User: What is the target, and where does the binder sit?

Advisor: It is a Paraliobacillus flavodoxin, a small electron-transfer protein. The site combines an acidic helical surface with loops bearing methionines and aromatic side chains. All structures and outcomes here are computed, with no experimental testing.

User: Here is the target: MESITILYASMTGNTEEIAEIIESYIEKQGIKVERFQIGFDGFEVEQLFETDGVLIGTYTDGDGDLPFEAEDLYDELEELDLTGIPFGLFGSCDSMYTFYGGAIDSFETLVKECGANIVVPTLKIELSPEIEDIKTCESFAATFIEKSQK

And the starting minibinder, our first parent sequence: MSRSELIERDERIMEELSEQIEPLYEILRELKKLKKKIDKKEYEEEKKYLLDIMMPLKIRRFRVFRRYVRRLQ

Structure prediction before any mutation:
Amino acid sequence: MESITILYASMTGNTEEIAEIIESYIEKQGIKVERFQIGFDGFEVEQLFETDGVLIGTYTDGDGDLPFEAEDLYDELEELDLTGIPFGLFGSCDSMYTFYGGAIDSFETLVKECGANIVVPTLKIELSPEIEDIKTCESFAATFIEKSQK
Amino acid sequence: MSRSELIERDERIMEELSEQIEPLYEILRELKKLKKKIDKKEYEEEKKYLLDIMMPLKIRRFRVFRRYVRRLQ
């Protein structure tokens, strides 16, 4: 495993912090990480076929919706055959909302329908990662690495 | 200022922020209809520009919403 791509959408910085913890762990294992903020960084979906695994992180907008900035990525992925590509999903959630992590679930359902291999349980962190959550984020990254290697 | 007056103030602040956010969403939706009709670099730059305006408003509205919910409890 030589490289992992992280795509994330973040509003208040919570999802970005999760992505940073995951990235730091993966880099310490000697694996290259390319991290892109959805809607703000240039990213071409064709790059997904040049990486050894993909992590998608997002927050959920009101009513359980995708953030607007994530809609283009969702639409573009929907047109791809992702067969055999290892995926993992993560994000920051807020239990004050009825639709806990709905945008994360939407991406999870989508990539499964496109043939992706989701190799780790989806990671949902309440609000900002606390010290206990760092271990959870690192375990998620470790499982992703392990299960993405055949 | 009473607790009920603070709650009503939060409601007004969220409403004012929503009145600023919704037109930006509508502009972004119209821009998305043009995605395949305009230069890809130009599309992405305009999308980023509008998102950069909208995101601070969404963050402020979210933070006011959290304060409002705490005041209702």
């Amino acid at each position: 495993m030589e490289s992992i791509t992280i795509l994330y959408a973040s509003m208040t910085g919570n999802t970005e912090e999760i992505a940073e913890i995951i990235e730091s762990y993966i880099e310490k294992q000697g694996i290259k990480v390319e991290r892109f903020q959805i809607g703000f960084d240039g990213f071409e979906v064709e790059q997904l076929f040049e990486t050894d695994g993909v992590l998608i992180g997002t927050y959920t907008d009101g009513d359980g919706d995708l953030p607007f900035e994530a809609e283009d990525l969702y639409d573009e992925l929907e047109e791809l055959d992702l067969t055999g590509i290892p995926f993992g999903l993560f994000g920051s959630c807020d239990s004050m909302y009825t639709f806990y992590g709905g945008a994360i679930d939407s991406f999870e359902t989508l990539v499964k329908e496109c043939g992706a291999n989701i190799v780790v349980p989806t990671l949902k962190i309440e609000l900002s990662p606390e010290i206990e959550d760092i271990k959870t984020c690192e375990s998620f990254a470790a499982t992703f690495i392990e299960k993405s290697q055949k | 200022m009473s607790r009920s007056e603070l709650i009503e103030r939060d409601e007004r602040i969220m409403e004012e922020l929503s009145e600023q956010i919704e037109p930006l969403y509508e502009i972004l939706r119209e821009l998305k209809k043009l995605k395949k009709k305009i230069d890809k670099k130009e599309y992405e730059e305009e999308k980023k520009y509008l998102l950069d305006i909208m995101m601070p408003l969404k963050i402020r509205r979210f933070r006011v919403f959290r304060r409002y919910v705490r005041r209702l409890q």

Are the binder substitutions K35->M, K47->R and L51->F favourable or unfavourable together?

Advisor: Strongly unfavourable, by prediction. In the parent, helix 1's K35 pairs with target D72 and E76, while helix 2's K47 pairs with D72 and L51 rests against target G39, F40 and E69. The candidate has no reliable placement, so lost charge and crowding are only possible explanations.

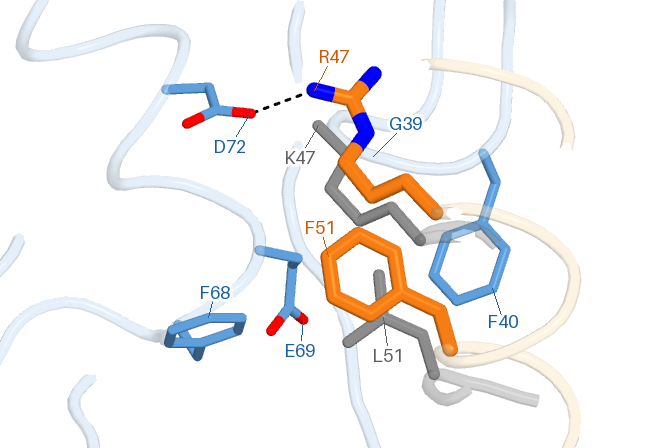
Binder L51->F and K47->R appear near target G39, F40, F68, E69 and D72, with old side chains gray, new ones orange and target residues blue. The close-ups each come from a single predicted structure, whose polar contacts are dashed; only those that persist from model to model count as bonds in the text.

User: Do K48->V, M55->Y and R66->W strengthen, weaken or preserve binding?

Advisor: They weaken it, by this estimate. On helix 2, Y55 adds hydrogen bonds to target Y59 and E69, and W66 meets target M96. But V48 only grazes target F40, and binder L51 and K58 lose contacts, perhaps displaced by the bulky tyrosine.

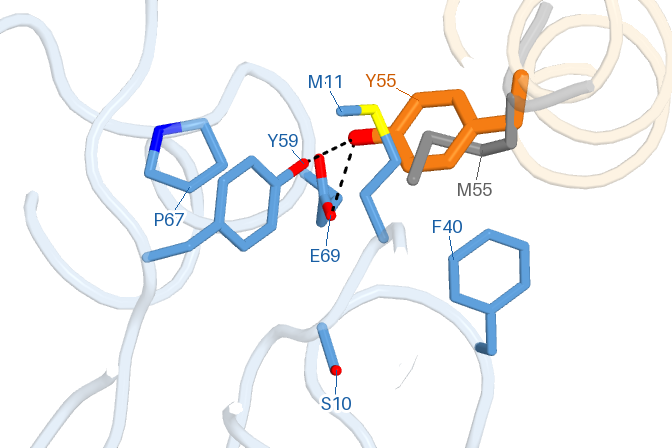
Binder M55->Y appears with target M11, Y59 and E69.

User: With L28->I, K35->R and R66->F, should we expect improvement?

Advisor: No, expect a decline. F66 reaches target M96 and R35 keeps lysine's salt bridges, but R35 stops packing against target D72, and helix 1's I28 loses target F68. Either loss could matter.

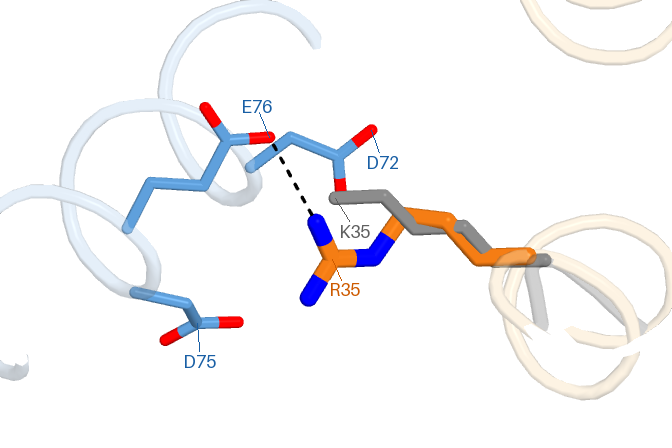
Binder K35->R appears with target D72, D75 and E76.

User: Is M54->Q favourable or unfavourable?

Advisor: Neither; it looks neutral in the prediction. Neither side chain at this helix 2 position touches the target consistently.

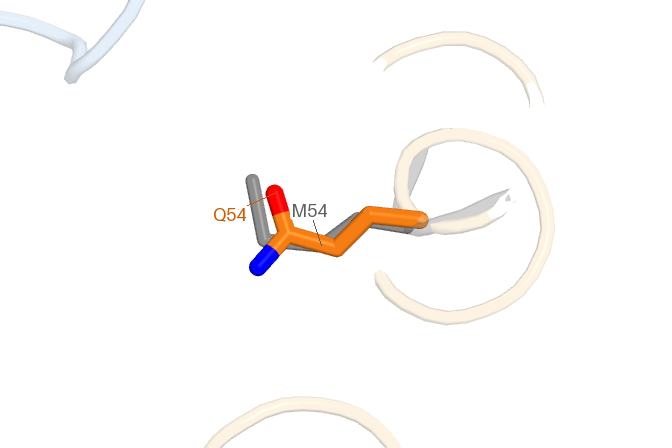
Binder M54->Q appears with no target residue nearby.

User: What is your estimate for E46->Q?

Advisor: It preserves predicted binding. This helix 2 residue has no lasting target contact, charged or neutral.

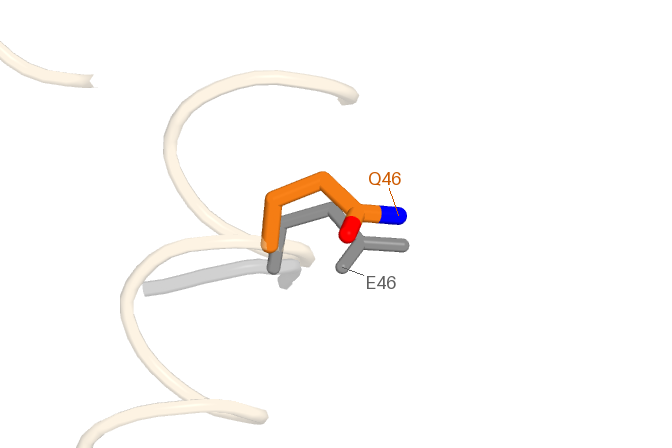
Binder E46->Q is shown without any nearby target residue.

User: Should K47->F improve the binder?

Advisor: No, a decline is expected. The ring packs against target G39, F68 and E69 but gives up the salt bridge to D72. Binder Y43 also stops packing on D72, so the ring may disturb its neighbours.

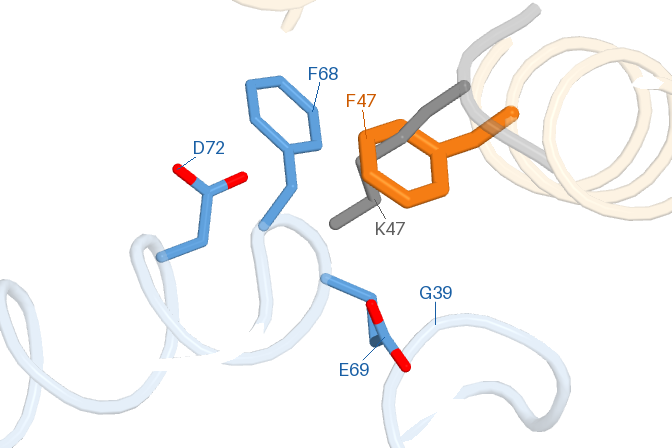
Binder K47->F appears with target G39, F68, E69 and D72.

User: Is D52->K favourable or unfavourable?

Advisor: Favourable, by prediction, and it enters the parent sequence. On helix 2, aspartate only brushes target F40; lysine packs against it, and binder K48 gains a hydrogen bond to F40's backbone. The longer chain and positive charge probably suit this aromatic residue on an acidic protein.

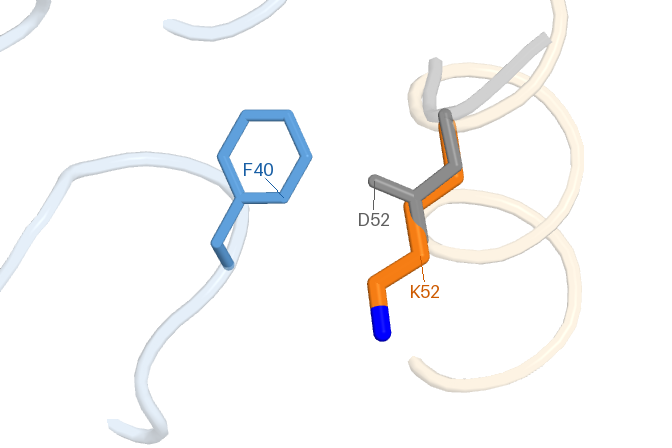
Binder D52->K appears beside target F40.

User: Does F65->Y strengthen, weaken or preserve binding?

Advisor: It preserves it, by this estimate. Either ring lies against target Y97 from helix 2, and the hydroxyl finds no partner. The parent keeps F65.

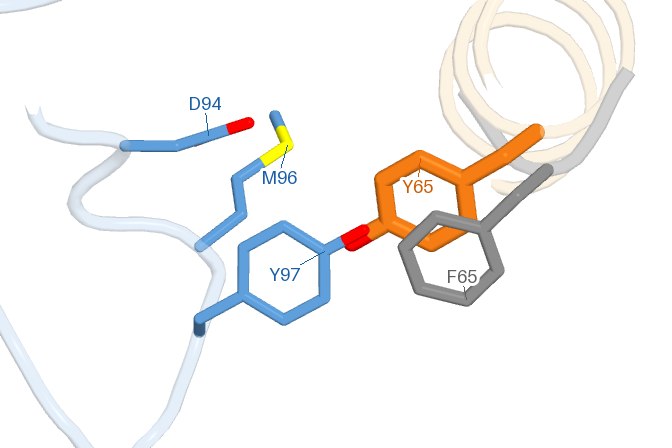
Binder F65->Y appears with target D94, M96 and Y97.

User: Would you expect Y43->L to help?

Advisor: No, expect a large decline. Helix 2's tyrosine packs against and hydrogen-bonds to target D72; leucine does neither. Binder K35 also loses its hold on target D72 and E76, suggesting that Y43 organizes this acidic patch's contacts.

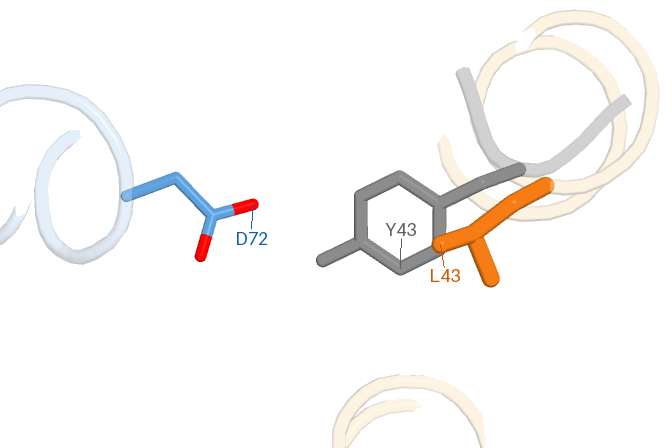
Binder Y43->L appears beside target D72.

User: Are L28->W, Y43->K and F62->N favourable or unfavourable?

Advisor: The prediction is strongly unfavourable, with no dependable bound arrangement. The replaced residues touch target F68, D72 and, for helix 2's F62, M11, T12 and Y97. Losing Y43 again is a plausible cause, though not isolated here.

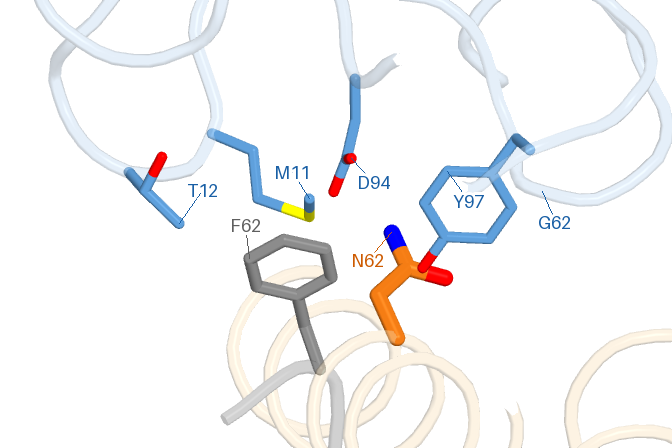
Binder F62->N appears with target M11, T12 and Y97.

User: How do you estimate E8->A, M55->Q and V69->L affect binding?

Advisor: They preserve it, as modelled, and are not kept. Q55 trades packing on target M11 for a hydrogen bond to target S10's backbone. Helix 2's L69 touches target M96 as valine does, and helix 1's position 8 stays outside the interface.

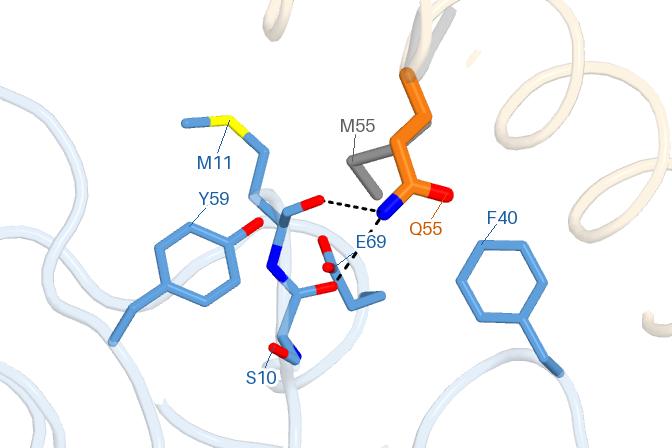
Binder M55->Q appears with target S10, M11 and F40.

User: Should we expect a gain from K48->E, L51->V and F65->E?

Advisor: No, expect weaker binding. E65 gains a hydrogen bond to target Y97, but E48 loses the one to target F40's backbone, and the shorter V51 misses target G39. Added negative charge may also be unwelcome.

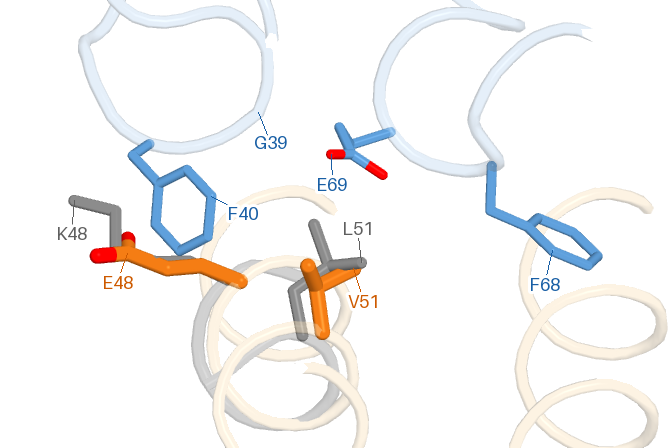
Binder L51->V and K48->E appear with target G39, F40 and E69.

User: Are L28->K, F65->M and R66->E favourable or unfavourable?

Advisor: Unfavourable, as computed. K28 keeps target F68 and adds a salt bridge to E71, while M65 keeps target Y97. However, the current parent's R66 pairs with target D94 and touches M96 and L127. Glutamate loses all of that, and binder K52 leaves target F40, which may outweigh the gains.

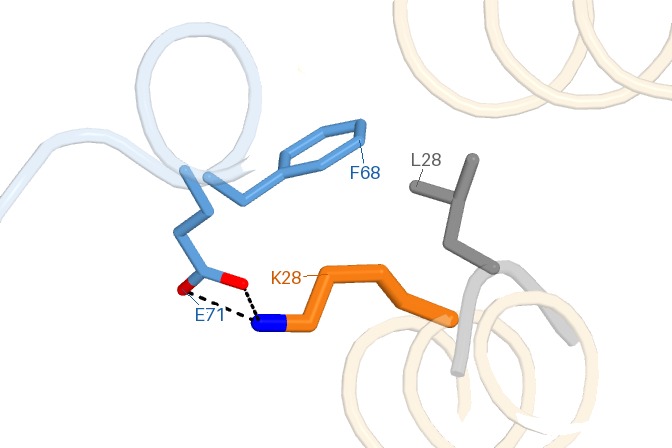
Binder L28->K appears with target F68 and E71.

User: Do K35->R, Y43->A and R66->W strengthen, weaken or preserve binding?

Advisor: They greatly weaken it, by this estimate, and the candidate's position is uncertain. Alanine cannot supply Y43's ring or hydroxyl to target D72, nor tryptophan R66's charge to target D94. Their separate effects are unresolved.

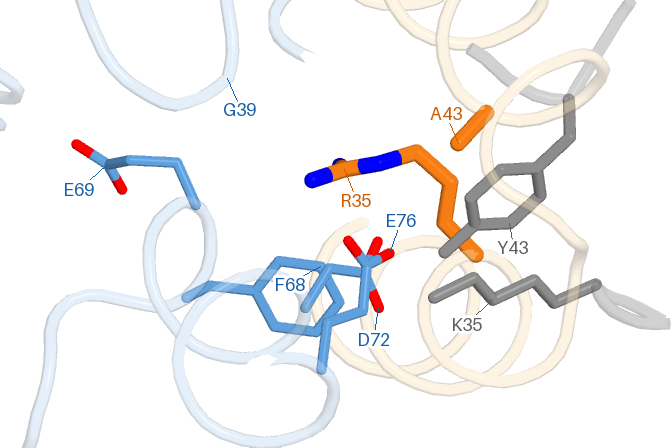
Binder K35->R and Y43->A, overlaid on the parent's pose, appear with target D72 and E76.

User: Should Y25->R, L51->A and K58->R improve the binder?

Advisor: No, expect a steep decline. R58 keeps lysine's contacts with target M11, Y59 and D61 and adds a salt bridge to E69. Yet helix 1's R25 only skims target F68, and A51 loses target G39 and E69. Lost packing plausibly dominates.

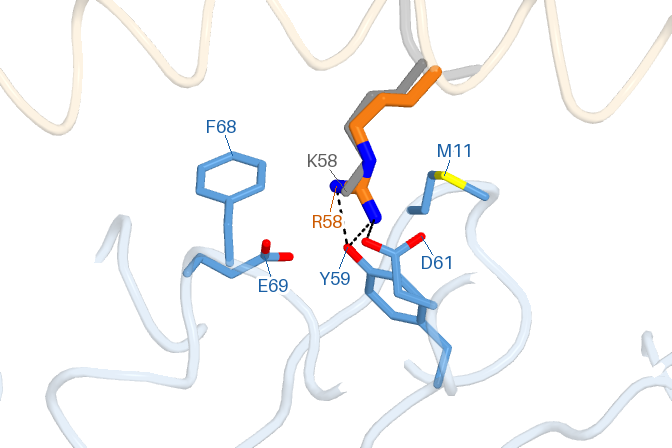
Binder K58->R appears with target M11, Y59, D61 and E69.

User: Are K58->F, F62->E and F65->Y favourable or unfavourable?

Advisor: Favourable, by prediction, and all join the parent sequence. F58 keeps target M11 while surrendering lysine's polar contacts. E62 leaves target M11 and Y97, keeps T12 and hydrogen-bonds to N14. Y65 shifts from target Y97 to hydrogen-bond with D94, which binder R66 releases. Since F65->Y alone looks neutral, the gain probably needs its neighbours.

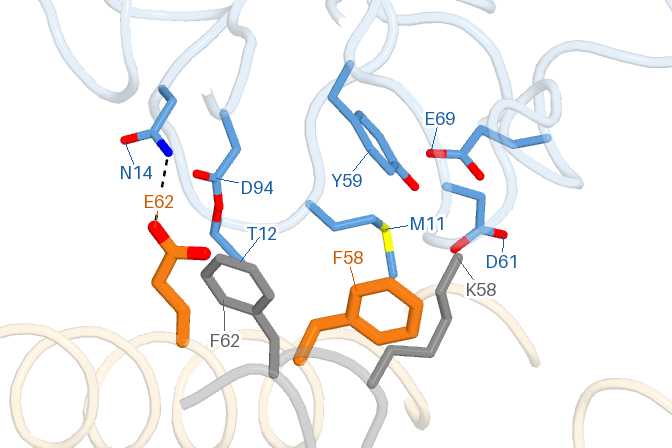
Binder K58->F and F62->E appear with target M11, T12, N14, Y59 and D61.

User: What is your estimate for K47->L?

Advisor: Predicted binding is preserved, and the parent keeps K47. Leucine exchanges the salt bridge to target D72 for packing on F68, so that bridge seems dispensable here.

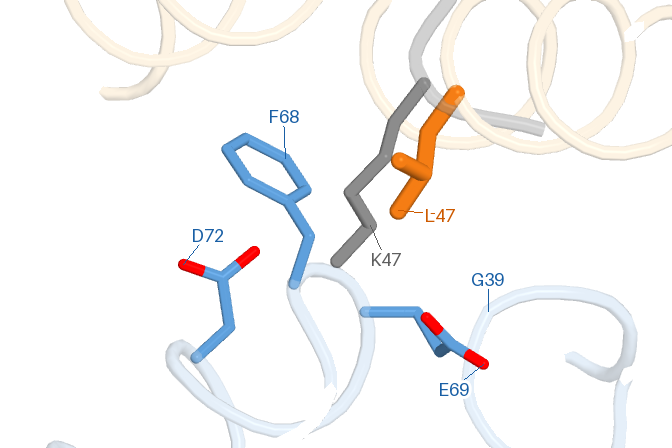
Binder K47->L appears with target F68 and D72.

User: Should we expect improvement from F58->Y, I59->D and E62->R?

Advisor: No, expect a large decline. Y58 adds a hydrogen bond to target D61, and D59 touches target T12. But R62 loses target T12 and N14, and binder Y65 leaves target D94. Undoing that polar network may explain the drop.

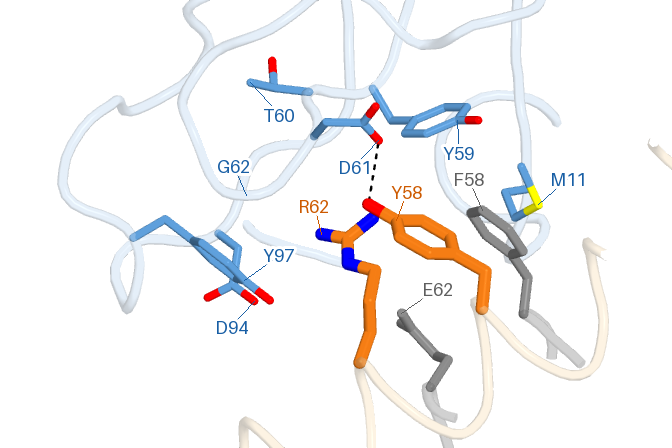
Binder F58->Y and E62->R appear with target M11, Y59, D61, D94 and Y97.

User: Are M55->Q, R60->A and V69->L favourable or unfavourable?

Advisor: Favourable, as computed, and they are carried forward. Q55 leaves target F40 but packs on M11 and hydrogen-bonds to its backbone. L69 keeps target M96, and helix 2's position 60 has no steady contact either way. M55->Q and V69->L look neutral in the earlier combination, so the changed surroundings or R60->A may matter.

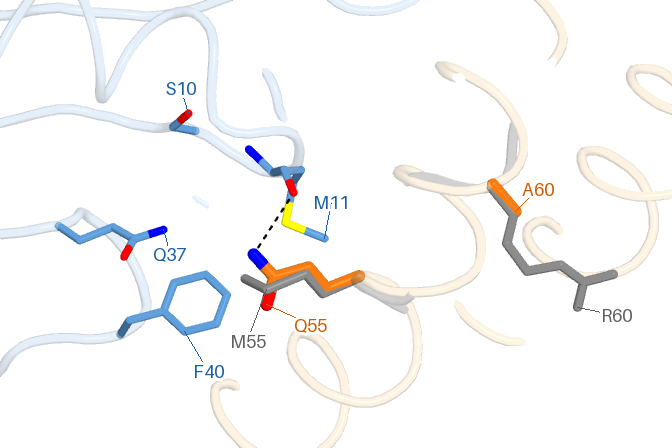
Binder M55->Q and R60->A appear with target S10, M11, Q37 and F40.

User: Which design is best overall?

Advisor: This last candidate, predicted to bind far better than the start, with a confidently modelled interface. It carries D52->K, M55->Q, K58->F, R60->A, F62->E, F65->Y and V69->L.

Its sequence is: MSRSELIERDERIMEELSEQIEPLYEILRELKKLKKKIDKKEYEEEKKYLLKIMQPLFIARERVYRRYLRRLQ

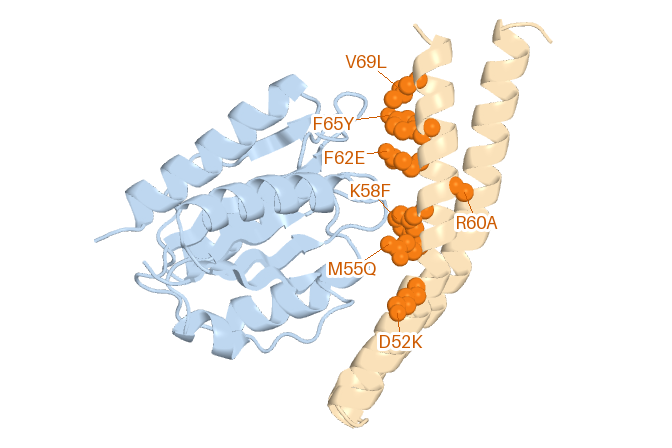
The final complex shows the target in pale blue, the binder in pale orange and changed side chains as orange spheres.

User: What does this target want from a binder?

Advisor: The predictions favour tyrosine at binder position 43 against target D72, with K32 and K35 facing the acidic helix. They favour bulky Y25 and L28 on target F68, and L51 with long, positive K48 and K52 around target F40.

At the target's loops, they favour a combination: binder Q55 and F58 on M11, E62 hydrogen-bonding to N14, Y65 to D94, and a nonpolar residue at 69 on M96. Binder R66 also reaches target N14 and L127. Binder positions 46 and 54 tolerate glutamine.

They argue against replacing Y43 or putting phenylalanine at 47, though leucine is tolerated there. Less certainly, because the substitutions come in groups, they disfavour shrinking L51 and reversing the charge at 48, 62 or 66. An added salt bridge or hydrogen bond is no guarantee of better predicted binding when existing contacts are lost.